Reading a designed minibinder against a DUF3617 family protein, one variant at a time

The target is a DUF3617 family protein from Sphingomonadales.

Target sequence: MRKTMFILPLASLLLCSGVSASSASREARYASEEARLQKALTGLTPGKPQNCIRLRDANGTQSFENGKGTLIFRVSRKLVYRNDTRGTCSGIGRDRALITRIFGGTQLCRGDIAESADLVAGFTGGSCAMGDFVPYTAGS

Starting binder, 63 residues: EPLTVYRIDPHPNGSAIYFVRVGGRPRAVMQFSDDPDDPPASDAELERRRRLVEREVRRRFLA

Every structure here is a computed model, and every effect on binding comes from a computational score of the interface, not from an experiment.

The first variant carried a single mutation, D34->R, in the loop after the binder's third strand. It is predicted to weaken binding greatly relative to the starting design, which stayed the current lead. D34 had made two backbone hydrogen bonds, to the target's T61 and R74; R34 kept only the one to T61. Binder H11 also lost its contacts with the target's R56 and A58. A likely reason is charge: the mutation swaps an acid for a base close to the target's R74.

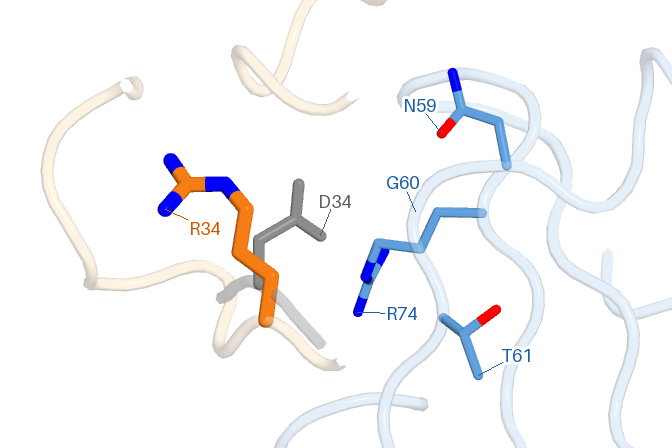
Close-up of D34->R, with the old side chain in gray, the new one in orange and the target's N59, G60, T61 and R74 in blue. These views use one predicted model apiece and draw its polar contacts as dashes; the discussion ignores those that don't recur across predictions.

Next came A28->G, in the middle of the binder's third strand. Predicted binding is much reduced against the current lead, so alanine was kept. The contacts hardly explain this: both residues sat lightly against the target's T100, R101 and I102, and the other changes were small shifts among binder arginines. Glycine is more flexible than alanine, which may suit a strand less well, but that is only an inference.

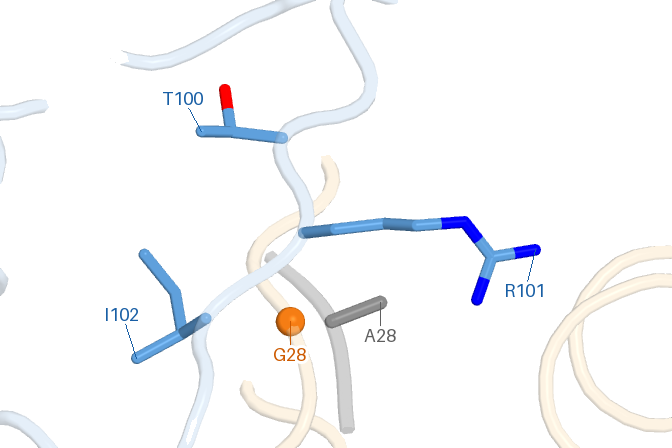
Close-up of A28->G beside the target's T100, R101 and I102.

The following variant combined F19->Y on strand 2 with E45->I and R48->N on the binder's helix. Computed binding goes down sharply, and the lead did not change. Y19 still touched the target's L55 but no longer R56. E45 had formed a salt bridge with the target's R94, and R48 one with D95; neither replacement held a steady contact. The binder also shifted its position. Losing two charge pairs probably contributed, though the three mutations can't be separated.

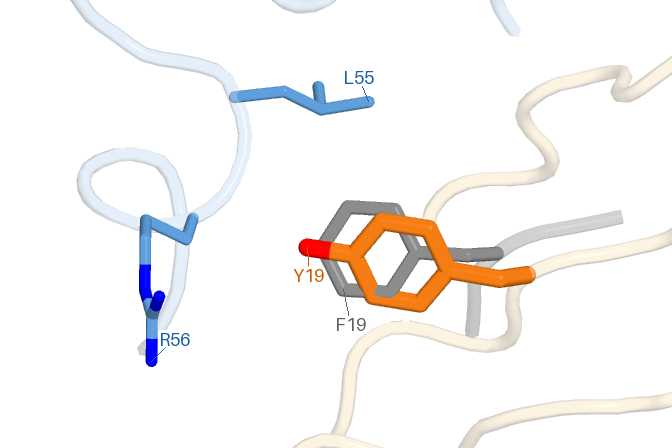
Close-up of F19->Y beside the target's L55 and R56.

Another triple variant joined N13->K, in the loop between strands 1 and 2, with R27->K on strand 3 and L52->D on the helix. The combination is computed to be unfavorable, and the current lead stood. K13 lost the contact with the target's N59, and K27 lost a backbone hydrogen bond to I102. L52 had rested on the target's L119 and V120, while D52 only grazed L119. An acid is a poor substitute for leucine on such a nonpolar patch, which may be part of the cause.

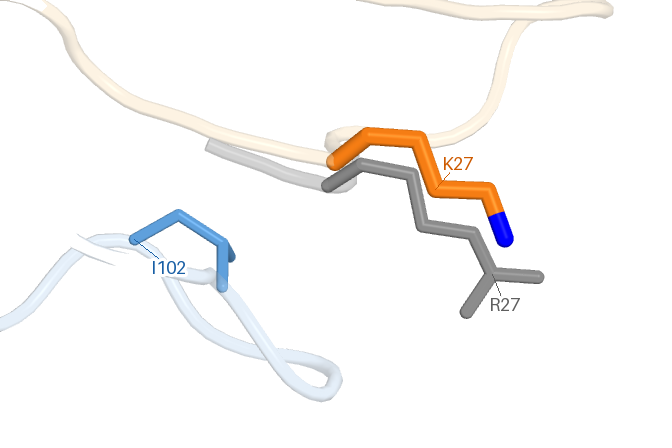
Close-up of R27->K beside the target's I102.

R48->K was then tested alone on the helix. Predicted binding is essentially unchanged, and the lead was retained. R48 had lain against the target's R94 while pairing with D95. K48 gave up the contact with R94 but kept the salt bridge to D95. The conserved positive charge probably accounts for the tolerance.

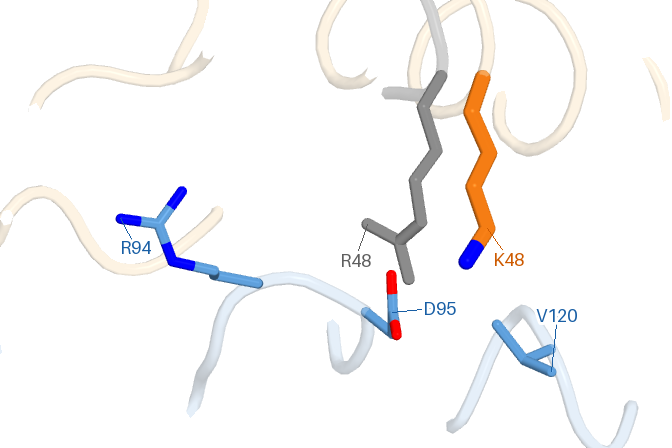
Close-up of R48->K beside the target's R94, D95 and V120.

The next variant brought together P12->W in the first loop, D34->K in the loop after strand 3, and E56->I on the helix. It is predicted to weaken binding, and it was set aside. W12 reached the target's R74 and S76, and I56 kept only light contacts around L119. K34 held its backbone hydrogen bond to T61 but lost the one to R74, just as R34 had. A positive charge near R74 again looks unhelpful, although this variant doesn't isolate it.

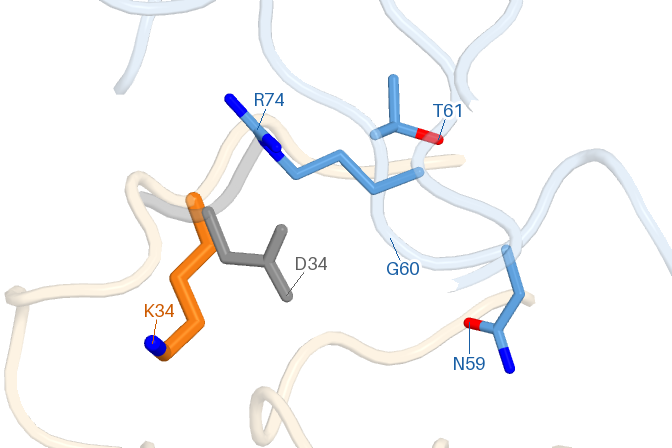
Close-up of D34->K beside the target's N59, G60, T61 and R74.

Q31->K on strand 3 was combined with E45->Q and R48->E on the helix. The result is computed to be strongly unfavorable, leaving the lead as it was. K31 kept its backbone pairing with the target's L98 but lost the side-chain hydrogen bond to T61. Q45 and E48 dropped the salt bridges to R94 and D95. Placing E48 near the acidic D95 would be expected to cause repulsion, in contrast to the tolerated K48.

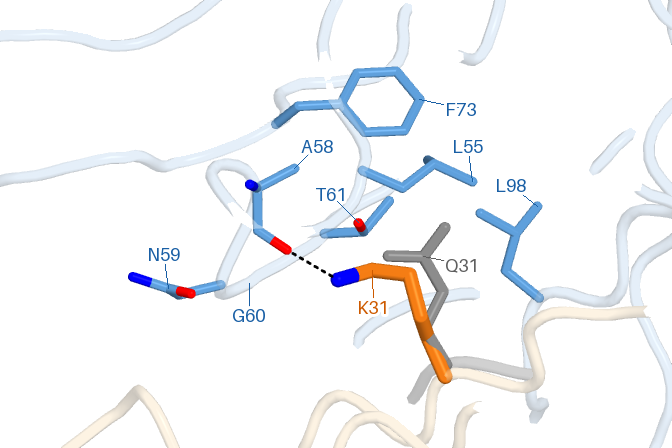
Close-up of Q31->K beside the target's L55, A58, N59, G60, T61, F73 and L98.

Three aromatic side chains arrived together in P12->W, S15->F and F19->W, the last two on strand 2. Predicted binding is greatly reduced, and the mutations were not carried forward. This happened even though F15 added contacts with the target's G60 and T61, and W19 added one with I102. The binder shifted and H11 lost its contacts with R56 and A58, but the contacts don't give a clear reason for the size of the drop.

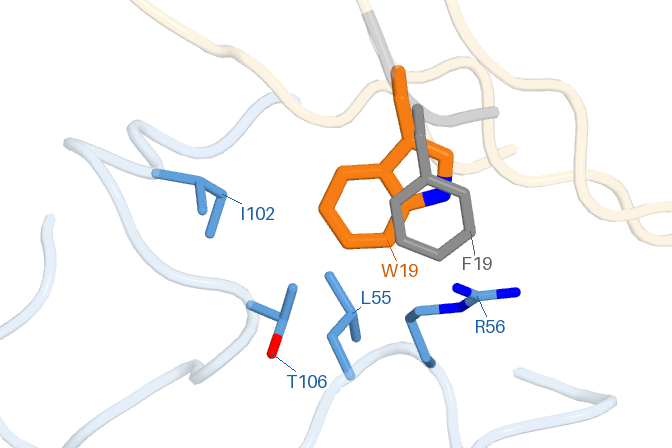
Close-up of F19->W beside the target's L55, R56, I102 and T106.

P26->D changed the start of the binder's third strand. It is predicted to strengthen binding, and this variant became the current lead. P26 had only brushed the target's I102; D26 formed a backbone hydrogen bond with I102 and also touched G105. The binder shifted, bringing Y6 into a hydrogen bond with the backbone of G105 and R7 against R56, while H11 lost its earlier contacts. Proline's backbone is poorly suited to strand pairing, so its removal plausibly helped.

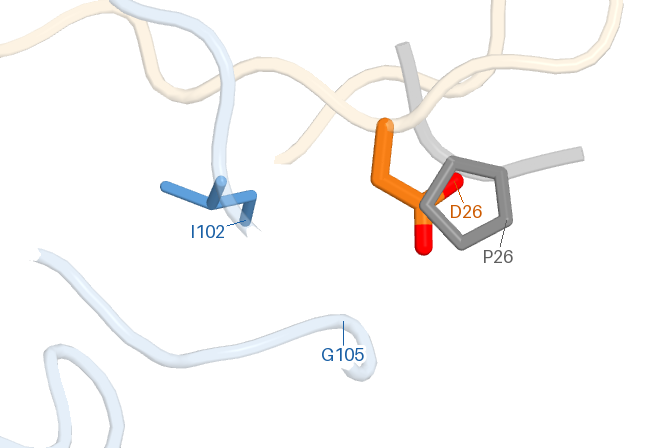
Close-up of P26->D beside the target's I102 and G105.

On the new lead, F32->M was tried in the loop just after strand 3. Computed binding stays about level, so F32 was kept. The phenylalanine had filled a pocket lined by the target's T61, Q62, S63, L71, I92 and L98. M32 touched only T61, I92 and L98 but added a backbone hydrogen bond with R96. Methionine is also large and nonpolar, which may be why it was tolerated.

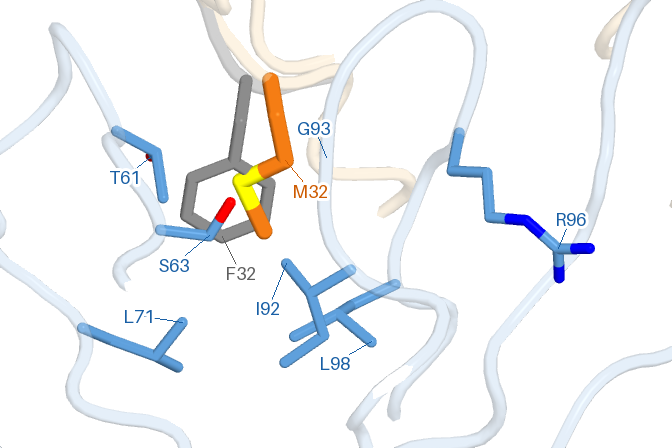
Close-up of F32->M beside the target's T61, S63, L71, I92, G93, R96 and L98.

The next variant united R7->D on strand 1, M30->H on strand 3 and F61->K near the end of the helix. Predicted binding is unchanged, and the lead stayed in place. D7 exchanged a like-charge approach to the target's R56 for a salt bridge. H30 lost contacts with F73 and L108 but gained a hydrogen bond to T100, and K61 lost its contact with I99. The better charge match at R56 may have offset the lost nonpolar contact, but the individual effects are unknown.

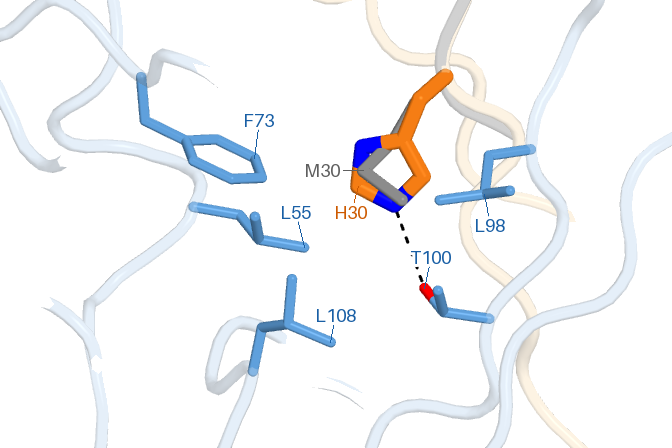
Close-up of M30->H beside the target's L55, F73, L98, T100 and L108.

F19->K tested strand 2 with a single mutation. It is predicted to weaken binding greatly, and the lead kept its phenylalanine. F19 had covered the target's L55, R56 and I102; K19 held no steady contact, and the binder shifted again. Lysine offers a positive charge where the neighbors are two nonpolar side chains and an arginine, a likely mismatch.

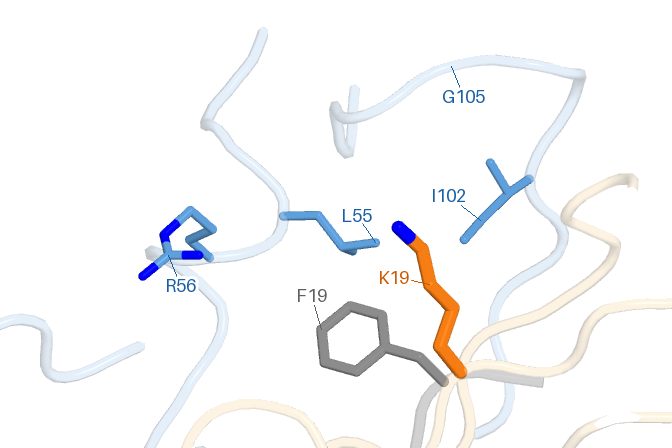
Close-up of F19->K beside the target's L55, R56, I102 and G105.

N13->D in the first loop was joined by R27->Y on strand 3 and D38->N in the loop before the helix. Predicted binding is improved, and all three mutations were carried into a new current lead. Y27 settled against the target's R101, where R27 had made only slight contact. Residue 13 stayed at the edge of the interface, and residue 38 touched nothing before or after. H11 regained a hydrogen bond to the backbone of A58. Replacing a like charge with an aromatic ring beside R101 is a plausible benefit, but the gain belongs to the set.

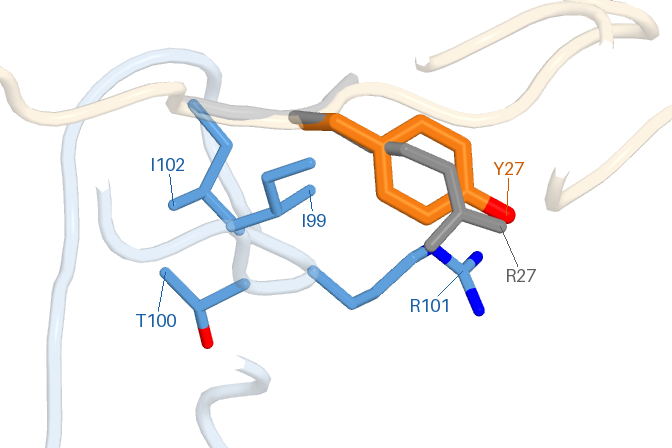
Close-up of R27->Y beside the target's I99, T100, R101 and I102.

Against that lead, a variant combined D9->E on strand 1 with S15->N and F19->Q on strand 2. Computed binding falls by a large margin, and the mutations were dropped. S15 had used its side chain to bond with both the backbone and side chain of the target's T61; N15 instead made a backbone hydrogen bond with N59. Q19 kept I102 but lost L55 and R56, while E9 lost a slight contact with R56. Polar glutamine is probably a weak replacement for phenylalanine here, although S15->N may matter too.

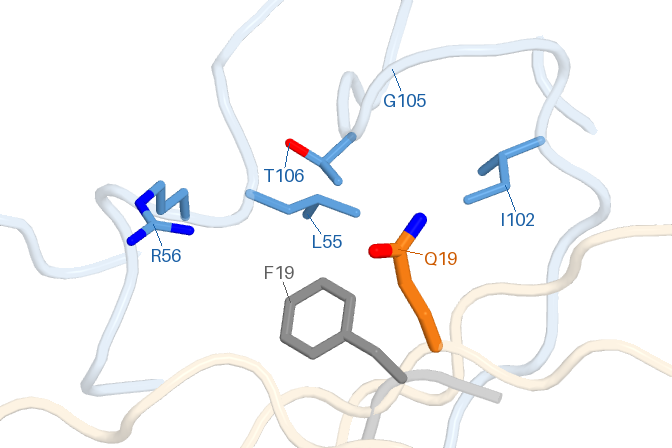
Close-up of F19->Q beside the target's L55, R56, I102, G105 and T106.

Y6->W on strand 1, I17->E on strand 2 and D26->G on strand 3 were tested as a set. This is predicted to weaken binding, so the lead held. W6 lightly touched the target's T106 rather than I102 and G105. G26 preserved the backbone hydrogen bond with I102 but lost the side-chain contact. E17 remained against L55, where a charged side chain is likely to be less suitable than isoleucine.

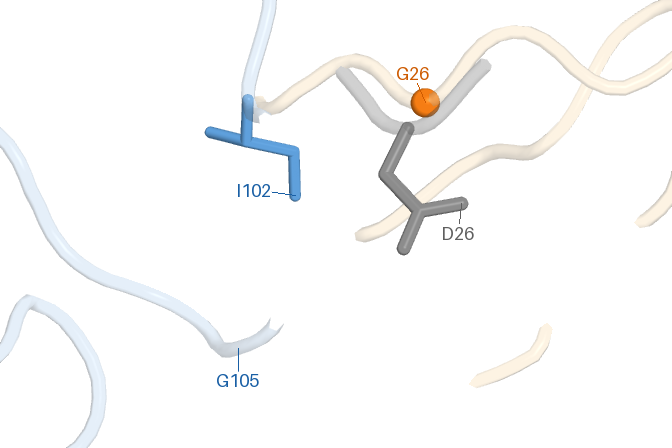
Close-up of D26->G beside the target's I102 and G105.

The next set was H11->Y on strand 1, R25->Q on strand 3 and L52->V on the helix. Predicted binding is reduced, and none of these mutations was kept. H11 had made side-chain hydrogen bonds to the backbone of the target's A58 and G60. Y11 touched the same residues but lost both bonds, a probable cost. Q25 gained a hydrogen bond to the backbone of I102, and V52 still reached L119, though neighboring V53 no longer did.

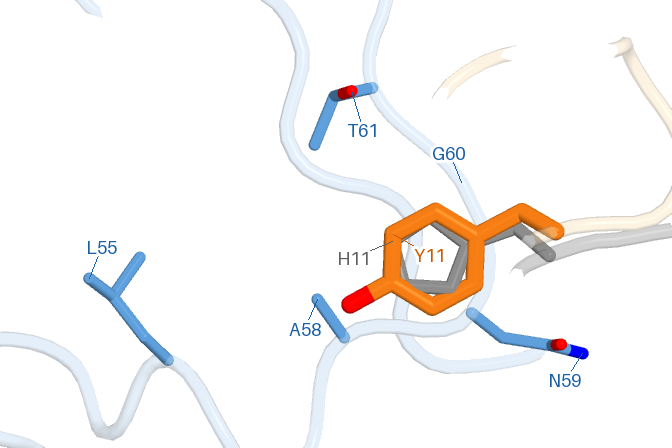
Close-up of H11->Y beside the target's L55, A58, N59, G60 and T61.

P12->S in the first loop was paired with F32->H and S33->Y in the loop after strand 3. The set is computed to be highly unfavorable, and the lead was unchanged. S12 lost its contact with the target's N59. H32 no longer reached T61, L71 or L98, and Y33 exchanged a backbone hydrogen bond with T61 for contact with R94. Histidine's greater polarity may suit this pocket less than phenylalanine or methionine.

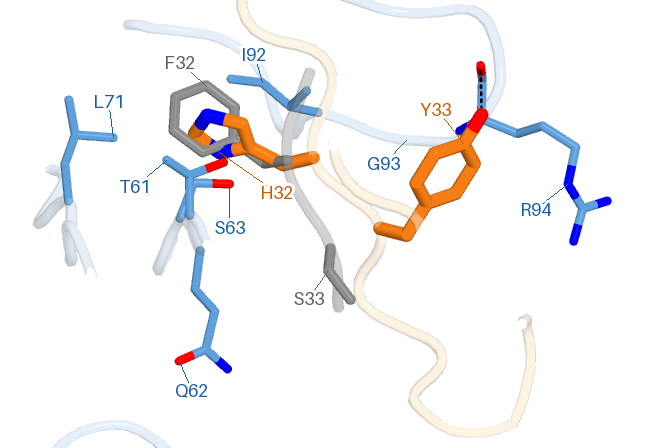
Close-up of F32->H and S33->Y beside the target's T61, Q62, S63, L71, I92, G93 and R94.

A28->Y and M30->L on strand 3 were combined with R60->L near the end of the helix. Predicted binding is much weaker, and the lead remained. Y28 gained many contacts, including hydrogen bonds to the backbone of the target's G105 and T106. L30, however, lost L98 and L108 as side-chain neighbors, and F19 lost L55 and I102. L60 gave up a salt bridge with E115 and hydrogen bonds to S116 and T124, which may outweigh the added contacts.

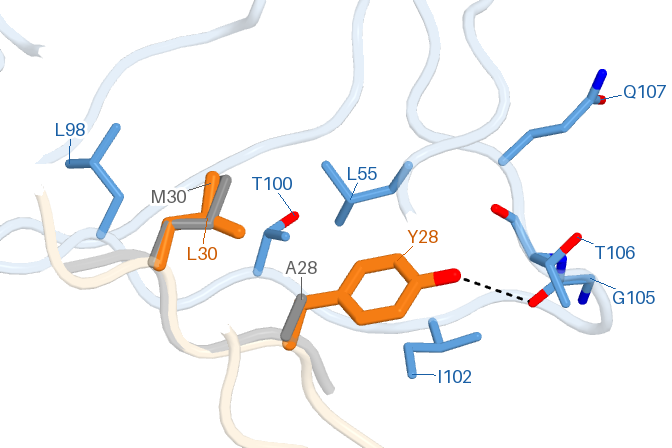
Close-up of A28->Y and M30->L beside the target's L55, L98, T100, I102, G105, T106 and Q107.

The best design overall is therefore the lead carrying P26->D, N13->D, R27->Y and D38->N. Its predicted binding is far better than that of the starting binder.

Final binder: EPLTVYRIDPHPDGSAIYFVRVGGRDYAVMQFSDDPDNPPASDAELERRRRLVEREVRRRFLA

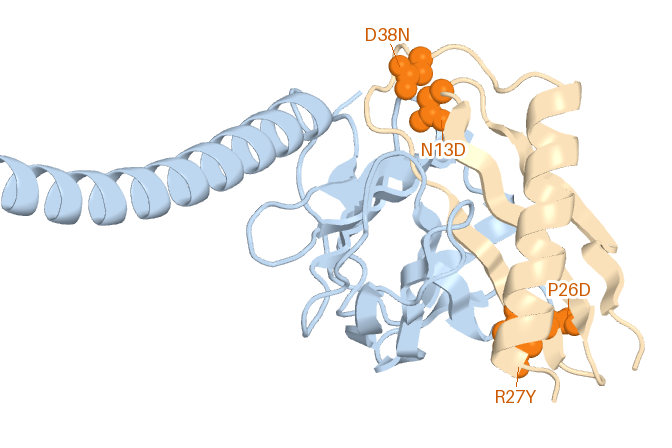
The whole final complex, with the target in pale blue, the binder in pale orange and the side chains that differ from the start as orange spheres.

For this target, the predictions favor a binder whose third strand pairs with the target's strand from R96 to R101 and the adjoining I102. At position 26, aspartate is favored over proline; glycine kept the backbone bond but appeared in a weaker set. Alanine is favored at 28, and tyrosine at 27 looks promising beside R101, though it was never tested alone.

Nonpolar side chains matter in two places. Position 19 favors phenylalanine over L55, R56 and I102: lysine alone was strongly unfavorable, and tyrosine, tryptophan and glutamine all came in weaker sets. Position 32 favors phenylalanine or methionine in the pocket around T61 and L98, with histidine doubtful. Leucine at 52 suits L119.

Polar and charged positions need matching partners. The predictions favor keeping an acid at 34, where a positive charge is best avoided, and a base at 48 facing D95. Histidine at 11, serine at 15 and arginine at 60 make hydrogen bonds worth preserving, although their replacements were tested only in combinations. Extra contact alone is a poor guide: the bulky aromatic substitutions at 15 and 28 gained contacts, yet the sets containing them were predicted to bind much less well.